The target is the endoribonuclease YbeY from a Bacillota bacterium.

Target sequence: MQLQLFYEQEFEGAGDLAFLVNQTAQAVEEAFSTSFPKECYNVIVASEGLVRQLNRDFRHNDSVTDVLSFPLGAGDEITGEIYICWRRVESQAQEYGHSRQREFCFLLVHGILHLLGYDHGEEPNPEMRAMEEKILARLNLGRV

Starting antibody Fv, numbered sequentially along each chain: VH: QVQLVQSGAEVKKPGSSVKVSCKASGGDIRIYLLSWVRQAPGQGLEWMGSIRALLGITNYAQKFQGRVTITADESTSTAYMELSSLRSEDTAVYYCARHPEAALDHWGQGTLVTVSS VL: DIQMTQSPSSVSASVGDRVTITCRASQGVRNFGNWYQQKPGKAPKLLIYANSKLQSGVPSRFSGSGSGTDFTLTISSLQPEDFATYYCQQAYRGVTFGQGTKVEIK

Here is the predicted structure of the unmutated complex.
Amino acid sequence: MQLQLFYEQEFEGAGDLAFLVNQTAQAVEEAFSTSFPKECYNVIVASEGLVRQLNRDFRHNDSVTDVLSFPLGAGDEITGEIYICWRRVESQAQEYGHSRQREFCFLLVHGILHLLGYDHGEEPNPEMRAMEEKILARLNLGRV
Amino acid sequence: QVQLVQSGAEVKKPGSSVKVSCKASGGDIRIYLLSWVRQAPGQGLEWMGSIRALLGITNYAQKFQGRVTITADESTSTAYMELSSLRSEDTAVYYCARHPEAALDHWGQGTLVTVSS
Amino acid sequence: DIQMTQSPSSVSASVGDRVTITCRASQGVRNFGNWYQQKPGKAPKLLIYANSKLQSGVPSRFSGSGSGTDFTLTISSLQPEDFATYYCQQAYRGVTFGQGTKVEIK
Repeated sequence: MQLQLFYEQEFEGAGDLAFLVNQTAQAVEEAFSTSFPKECYNVIVASEGLVRQLNRDFRHNDSVTDVLSFPLGAGDEITGEIYICWRRVESQAQEYGHSRQREFCFLLVHGILHLLGYDHGEEPNPEMRAMEEKILARLNLGRV
Repeated sequence: QVQLVQSGAEVKKPGSSVKVSCKASGGDIRIYLLSWVRQAPGQGLEWMGSIRALLGITNYAQKFQGRVTITADESTSTAYMELSSLRSEDTAVYYCARHPEAALDHWGQGTLVTVSS
Repeated sequence: DIQMTQSPSSVSASVGDRVTITCRASQGVRNFGNWYQQKPGKAPKLLIYANSKLQSGVPSRFSGSGSGTDFTLTISSLQPEDFATYYCQQAYRGVTFGQGTKVEIK
């Protein structure tokens, strides 16, 4: 699994997320016992404005959201994109009482699992939730 | 209301180049994954390549690698496809279309390019 | 590249008929299979995305199904406006279209 990190702009307090992105890819591979050699995703750290615009234009929902995943097939390398709203990482980390690093990795895992096909129903998916927790535990970022 | 509006029909000589434009009216081409697809008379659809202007990424179908160049001008919300070394078999309607979820949900009206001596 | 093979290449049908078009990918495309309708002189129109999801504004007589490498477009009761060419497409790895299926009035 190849994850490539981009920043829409400079985000105060984000720092260099490349290590977390790489560790998350490894944790996903370990949790599934596969390297996913054909999965290559762009991960974009985004503003509220960008995620709102994407959500409105492509999901018919004119609101800010925390993570958006787009399956892509427009070349021989990139098979998906994941947009993570940095402002929502900050606010949700504060609201839930954990680190920004944990919240970022949670949203990234959520986005990855959607691209891997855990995108079913509007109800909470217990199987997806269980896999999210398994992956976060490998990053030492579980609910504790 | 996003509309993709393409430039008009063109007649070209073999060996020349063509540059087709695609303007995103009511939208922002910066956030689109935009593809170019062509269709020769009586034939099926053929993907040529795509651009993601936000990330500065272009991808080309292997068949067109070295002959096609796809660019975007974010200030005018316009994408361009240039095809060089034209041959008679390049006679086709050229479409631009956008991807939201690996599907082409909005298409331009098409641009007929005729290559003849 | 993932090859997309449609069957049949053409079908002759009457209004009210059930029409089924199949598409086979040379390798699995997960949930990235799409279906388009094209009428002469017009741009293609998206009907079905993510294997089975109906695009907004498309009549419910159109449905998609399938998984892995095999995908099906079904028109449950053919209408006069449905005589067109239909294309499957994968967007999992690159972009490739099937060769098309022409649905003709008979």

All structures and binding effects here come from computed models of the complex, not from measurements.

## Trial 1

What follows from changing VH aspartate 28 to serine, isoleucine 31 to serine and glutamate 101 to methionine?

Predicted affinity falls sharply, and no reliable pose emerges. In the starting design, Asp28 hydrogen-bonds to target Gln53, Ile31 rests on the target's helical Gln53, Leu54, Asp57 and Phe58, and Glu101 pairs with target Arg59. Lost bulk and lost charge could both contribute.

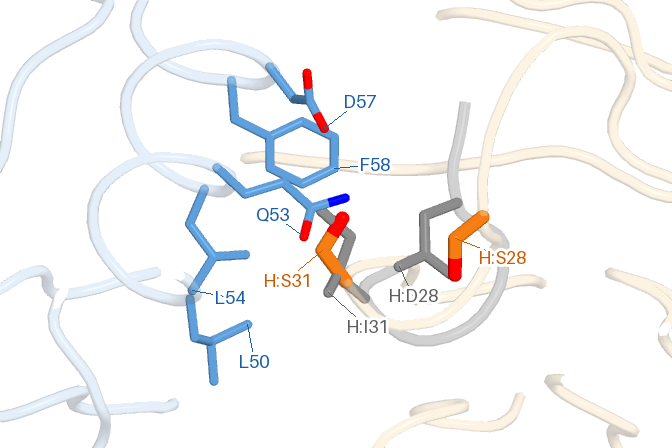
VH aspartate 28 and isoleucine 31 to serine near target Gln53, Leu54 and Phe58, with old side chains gray, new ones orange and target residues blue. The close-ups each come from a single predicted structure, whose polar contacts are dashed; the text goes by what most predictions agree on, which may be fewer bonds.

## Trial 2

How does the starting design respond to VH tyrosine 32 to histidine, VH isoleucine 57 to tyrosine and VL phenylalanine 32 to methionine?

It is predicted to bind more weakly. His32 only grazes target Phe58, where tyrosine packed, and position 57 leaves target Phe6 for Ile78. Met32 keeps its contact with target Pro71, but VH Asp28 loses its hydrogen bond. Reduced cover of the two target phenylalanines may be responsible.

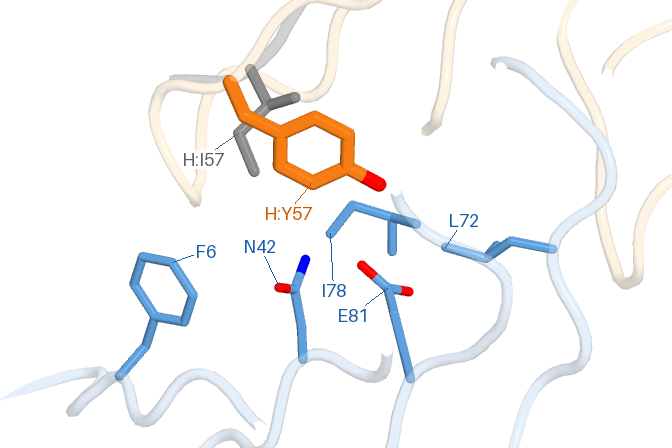
VH isoleucine 57 to tyrosine, with target Phe6 and Ile78.

## Trial 3

What about VH arginine 52 to isoleucine, VH arginine 98 to glycine and VL tyrosine 92 to tryptophan?

Binding is predicted to be much weaker, with the pose uncertain. Arg52 forms a salt bridge with target Glu81 and a hydrogen bond to Tyr83, neither possible for an isoleucine side chain. Arg98 lies against target Phe58, and Tyr92 hydrogen-bonds to target Glu39. Any of these could matter.

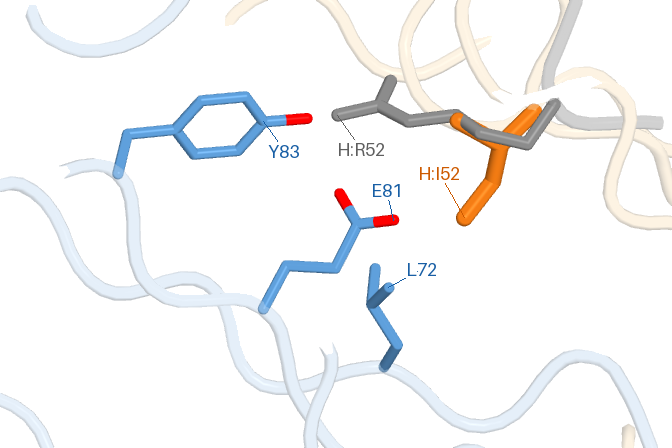
VH arginine 52 to isoleucine, overlaid on the earlier pose beside target Glu81 and Tyr83.

## Trial 4

What happens with VH arginine 30 to tyrosine, leucine 55 to valine and alanine 102 to tryptophan?

Predicted affinity falls steeply, leaving no trustworthy pose. Arg30 merely brushes the target, whereas Leu55 covers target Phe6, Asn42 and Ile44. Ala102 sits against target Pro71 and Leu72, where tryptophan may be too large, though this trial cannot separate the causes.

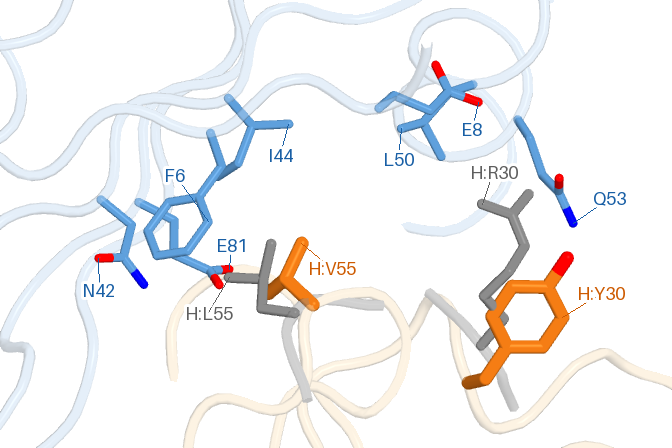
VH leucine 55 to valine and arginine 30 to tyrosine, with target Phe6, Glu8, Ile44 and Leu50.

## Trial 5

How do VH serine 50 to proline, VH arginine 98 to glutamate and VL tyrosine 92 to tryptophan fare?

The variant is predicted to bind far more weakly and cannot be placed reliably. Ser50 has no lasting target contact, but proline could distort the backbone. The other substitutions reverse a charge beside target Phe58 and remove the hydroxyl available to target Glu39. Positions 98 and 92 also change together in trial 3, so their effects remain entangled.

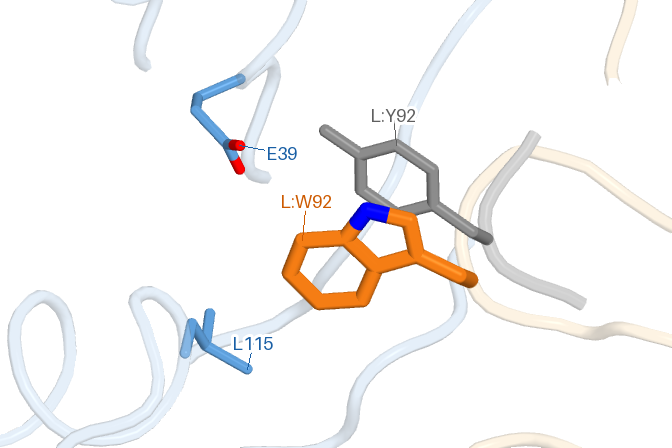
VL tyrosine 92 to tryptophan, with target Glu39 and Leu115.

## Trial 6

What does VH leucine 54 to glycine do alone?

Predicted affinity falls greatly, and the pose becomes doubtful. In CDR-H2, Leu54 packs against target Leu50 and Tyr83, spanning a helix and a strand. Glycine removes that nonpolar side chain and adds flexibility, suggesting that leucine serves as an anchor.

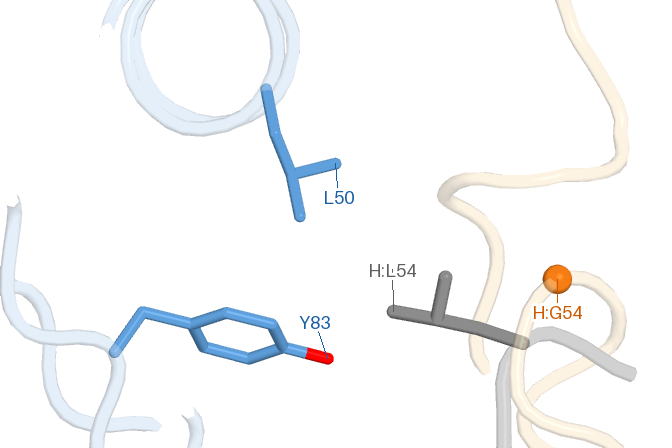
VH leucine 54 to glycine, with target Leu50 and Tyr83.

## Trial 7

And VH leucine 55 to valine by itself?

This variant is predicted to bind more weakly. Leucine reaches three target strand residues, Phe6, Asn42 and Ile44, while valine keeps only Phe6. Both are hydrophobic, so the shorter reach is the likely cost.

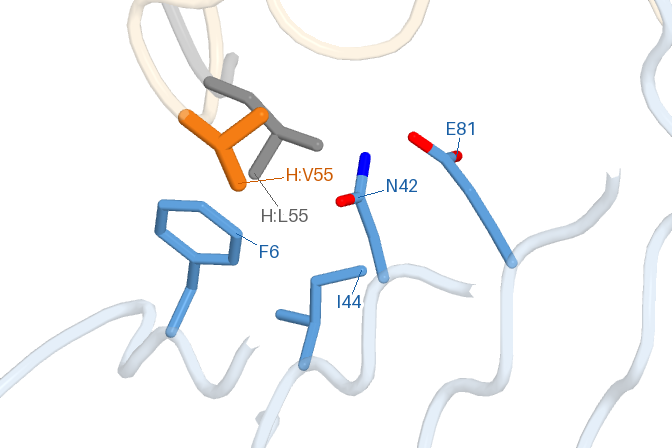
VH leucine 55 to valine, with target Phe6, Asn42 and Ile44.

## Trial 8

What results from VH leucine 33 to serine, VL phenylalanine 32 to tryptophan and VL glycine 94 to asparagine?

A large fall in affinity is predicted, without a dependable pose. Leu33 contacts target Leu72 and Ala74, Phe32 meets target Pro71, and Gly94 has no consistent partner. Shrinking one side chain and enlarging another may spoil the fit around this target loop.

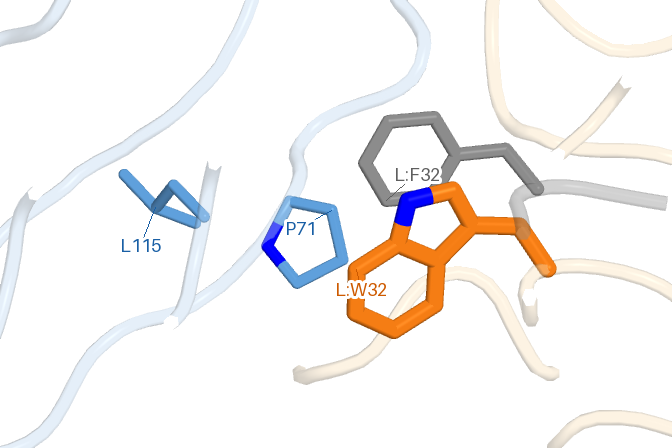
VL phenylalanine 32 to tryptophan, with target Pro71 and Leu115.

## Trial 9

What is the effect of VH tyrosine 32 to arginine?

The design is predicted to bind much more weakly, and its placement is uncertain. Tyr32, in CDR-H1, packs against target Phe58. A flexible, charged arginine probably replaces that broad aromatic ring poorly, which fits the smaller histidine's faint contact in trial 2.

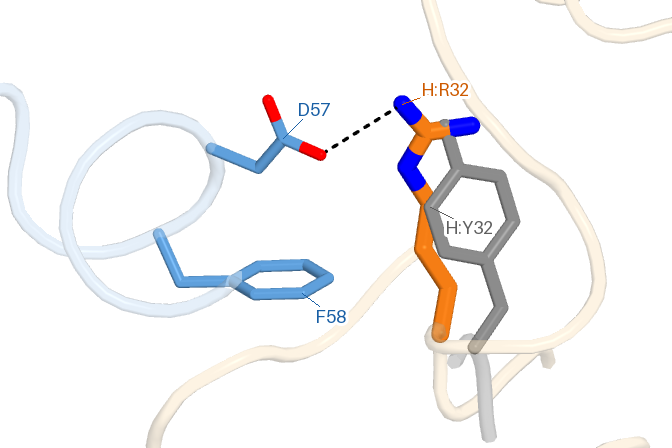
VH tyrosine 32 to arginine, with target Asp57 and Phe58.

## Trial 10

How does VL arginine 93 to lysine compare?

Predicted affinity rises, and this variant becomes the incumbent. In CDR-L3, arginine lies against target Lys38 and hydrogen-bonds to its backbone; lysine instead forms a salt bridge with target Glu77. VL Phe32 gains target Leu72 and Thr79, while VH Asn59 moves from target Gly75 to Asp76. The charge is unchanged, so the benefit probably comes from its new acidic partner and a better fit to the loop.

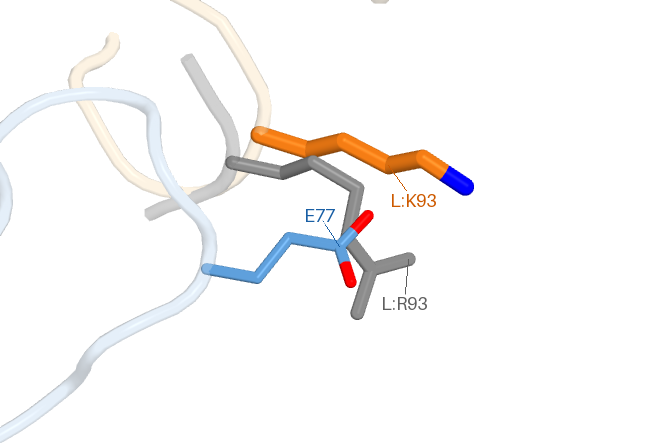
VL arginine 93 to lysine near target Glu77, with the old binder overlaid on the new pose.

## Trial 11

With VL Lys93 carried forward, what do VH serine 50 to valine, VH alanine 102 to serine and VL glycine 94 to leucine do?

Predicted affinity falls far below the incumbent's. The pose shifts: Leu94 loses glycine's backbone hydrogen bond to target Gly75, Ser102 only skims target Leu72, and Val50 hardly reaches the target. VL Phe32 gives up target Leu72 and Thr79, although new contacts form elsewhere. Added bulk at 50 or 94 may displace the loop.

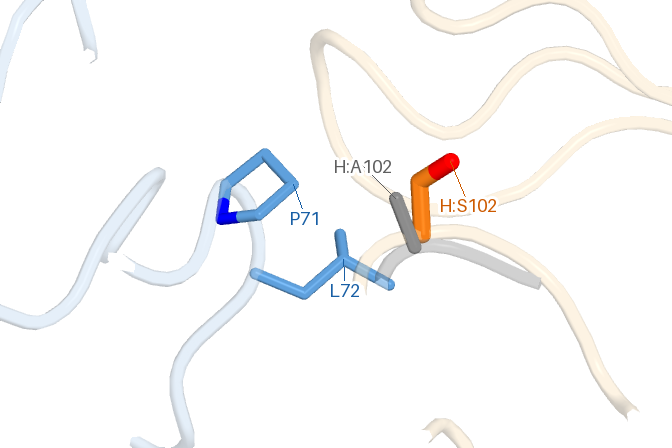
VH alanine 102 to serine near target Pro71 and Leu72, with the old binder overlaid on the new pose.

## Trial 12

What does VL alanine 91 to serine do to the incumbent?

It is predicted to bind more weakly. Ala91 packs against target Gly73 and makes a backbone hydrogen bond with Gly75; serine trades both for a backbone bond with Ala74. VH Arg52 also loses its bond to target Tyr83, and VH Asn59 its contact with Asp76. In this setting, serine seems to unsettle the loop's fit.

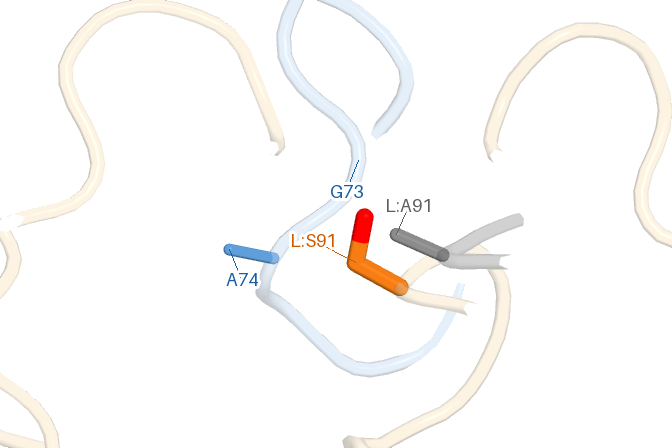
VL alanine 91 to serine, with target Gly73 and Ala74.

## Trial 13

What if VL alanine 91 to serine joins VH proline 100 to aspartate and VH alanine 102 to serine?

The combination is predicted to bind more tightly, and all three substitutions enter the incumbent. Ser91 now keeps target Gly73 and makes backbone bonds with both Ala74 and Gly75. Position 102 moves from target Leu72 to Gly73, while Asp100 retains proline's contact with target Phe58. VH Ile31 gains target Leu50, though VH Glu101 loses its salt bridge to Arg59. Both serines appeared in earlier setbacks, so their value probably depends on context, and no single substitution can take the credit.

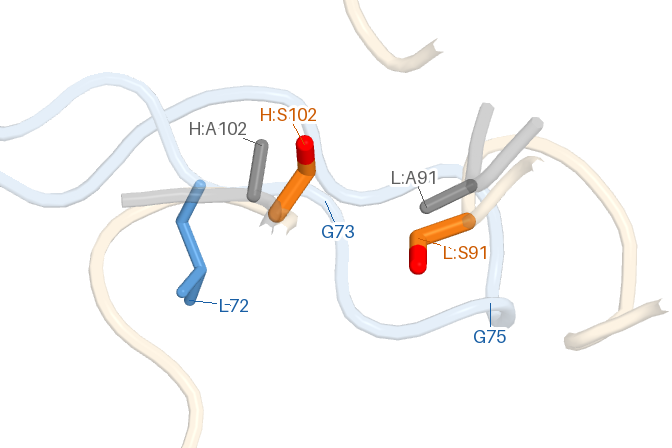
VL alanine 91 and VH alanine 102 to serine, with target Leu72, Gly73 and Gly75.

## Trial 14

Starting there, what comes of VH serine 102 to aspartate?

Predicted affinity falls. The residue shifts from target Gly73 to Leu72. VL Phe32 also loses Gly73, VL Ser91 its bond to target Ala74, and VH Ile31 its contact with target Leu50. A larger, charged side chain likely suits this nonpolar stretch poorly.

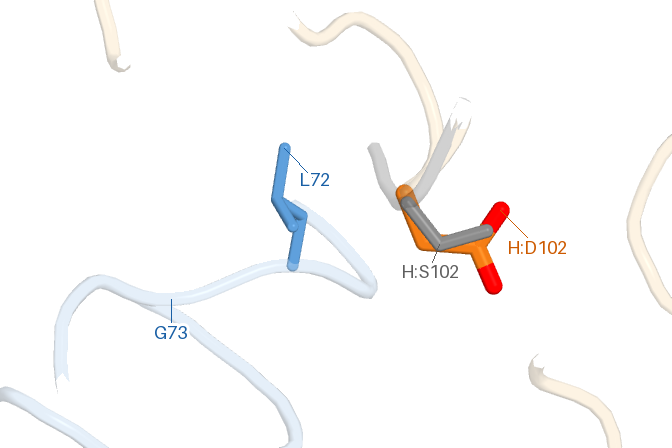
VH serine 102 to aspartate, with target Leu72 and Gly73.

## Trial 15

How does the incumbent respond to VH isoleucine 57 to lysine?

Predicted affinity is essentially unchanged, so the incumbent stays. Isoleucine packs against target Phe6, whereas lysine only brushes Gln4, Phe6, Asn42 and Asp76. VH Asn59 loses its hydrogen bond to target Asp76, and VH Ile31 swaps target Leu50 for Asp57. The contacts do not explain why these losses cost so little.

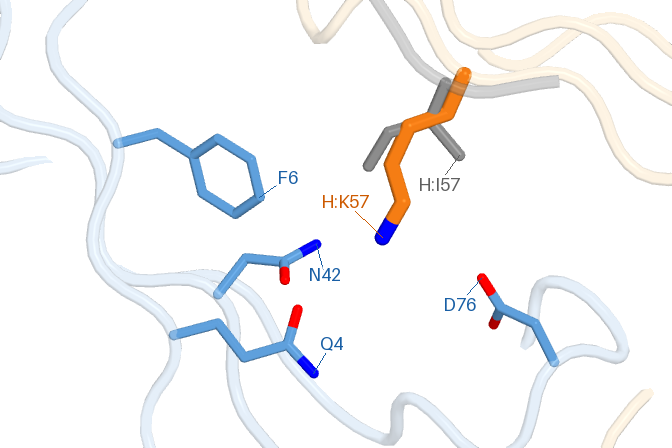
VH isoleucine 57 to lysine, with target Gln4, Phe6, Asn42 and Asp76.

## What the target wants

The best design comes from trial 13, carrying VH Asp100 and Ser102 with VL Ser91 and Lys93. It has a confidently modelled interface and is predicted to bind far more tightly than the start.

Final sequence: VH: QVQLVQSGAEVKKPGSSVKVSCKASGGDIRIYLLSWVRQAPGQGLEWMGSIRALLGITNYAQKFQGRVTITADESTSTAYMELSSLRSEDTAVYYCARHDESALDHWGQGTLVTVSS VL: DIQMTQSPSSVSASVGDRVTITCRASQGVRNFGNWYQQKPGKAPKLLIYANSKLQSGVPSRFSGSGSGTDFTLTISSLQPEDFATYYCQQSYKGVTFGQGTKVEIK

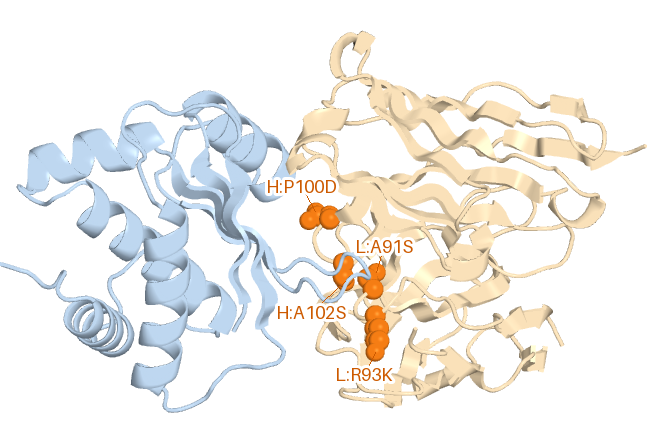
The final complex, with the target pale blue, the binder pale orange and substituted side chains as orange spheres.

The predictions favor keeping three VH anchors: aromatic Tyr32 on target Phe58, Leu54 on target Leu50 and Tyr83, and Leu55 reaching across target Phe6 and Asn42. VH position 57 is more tolerant, accepting lysine.

They also favor positive charges facing the target's acids, most clearly VL Lys93 at Glu77. VH Arg52 pairs with target Glu81, VH Arg30 with Glu8 and VL Arg30 with Glu39, although none of these arginines is tested alone.

Along the target loop from Pro71 to Thr79, the models prefer packing by VH Leu33 and VL Phe32, with small, neutral residues at VH 102, VL 91 and VL 94 allowing close approach and backbone hydrogen bonds. The two serines are supported only together with VH Asp100. The predictions argue against shortening the leucine anchors, replacing VH Tyr32 with arginine or putting a negative charge at VH 102 and, less certainly, against crowding the loop with bulky side chains.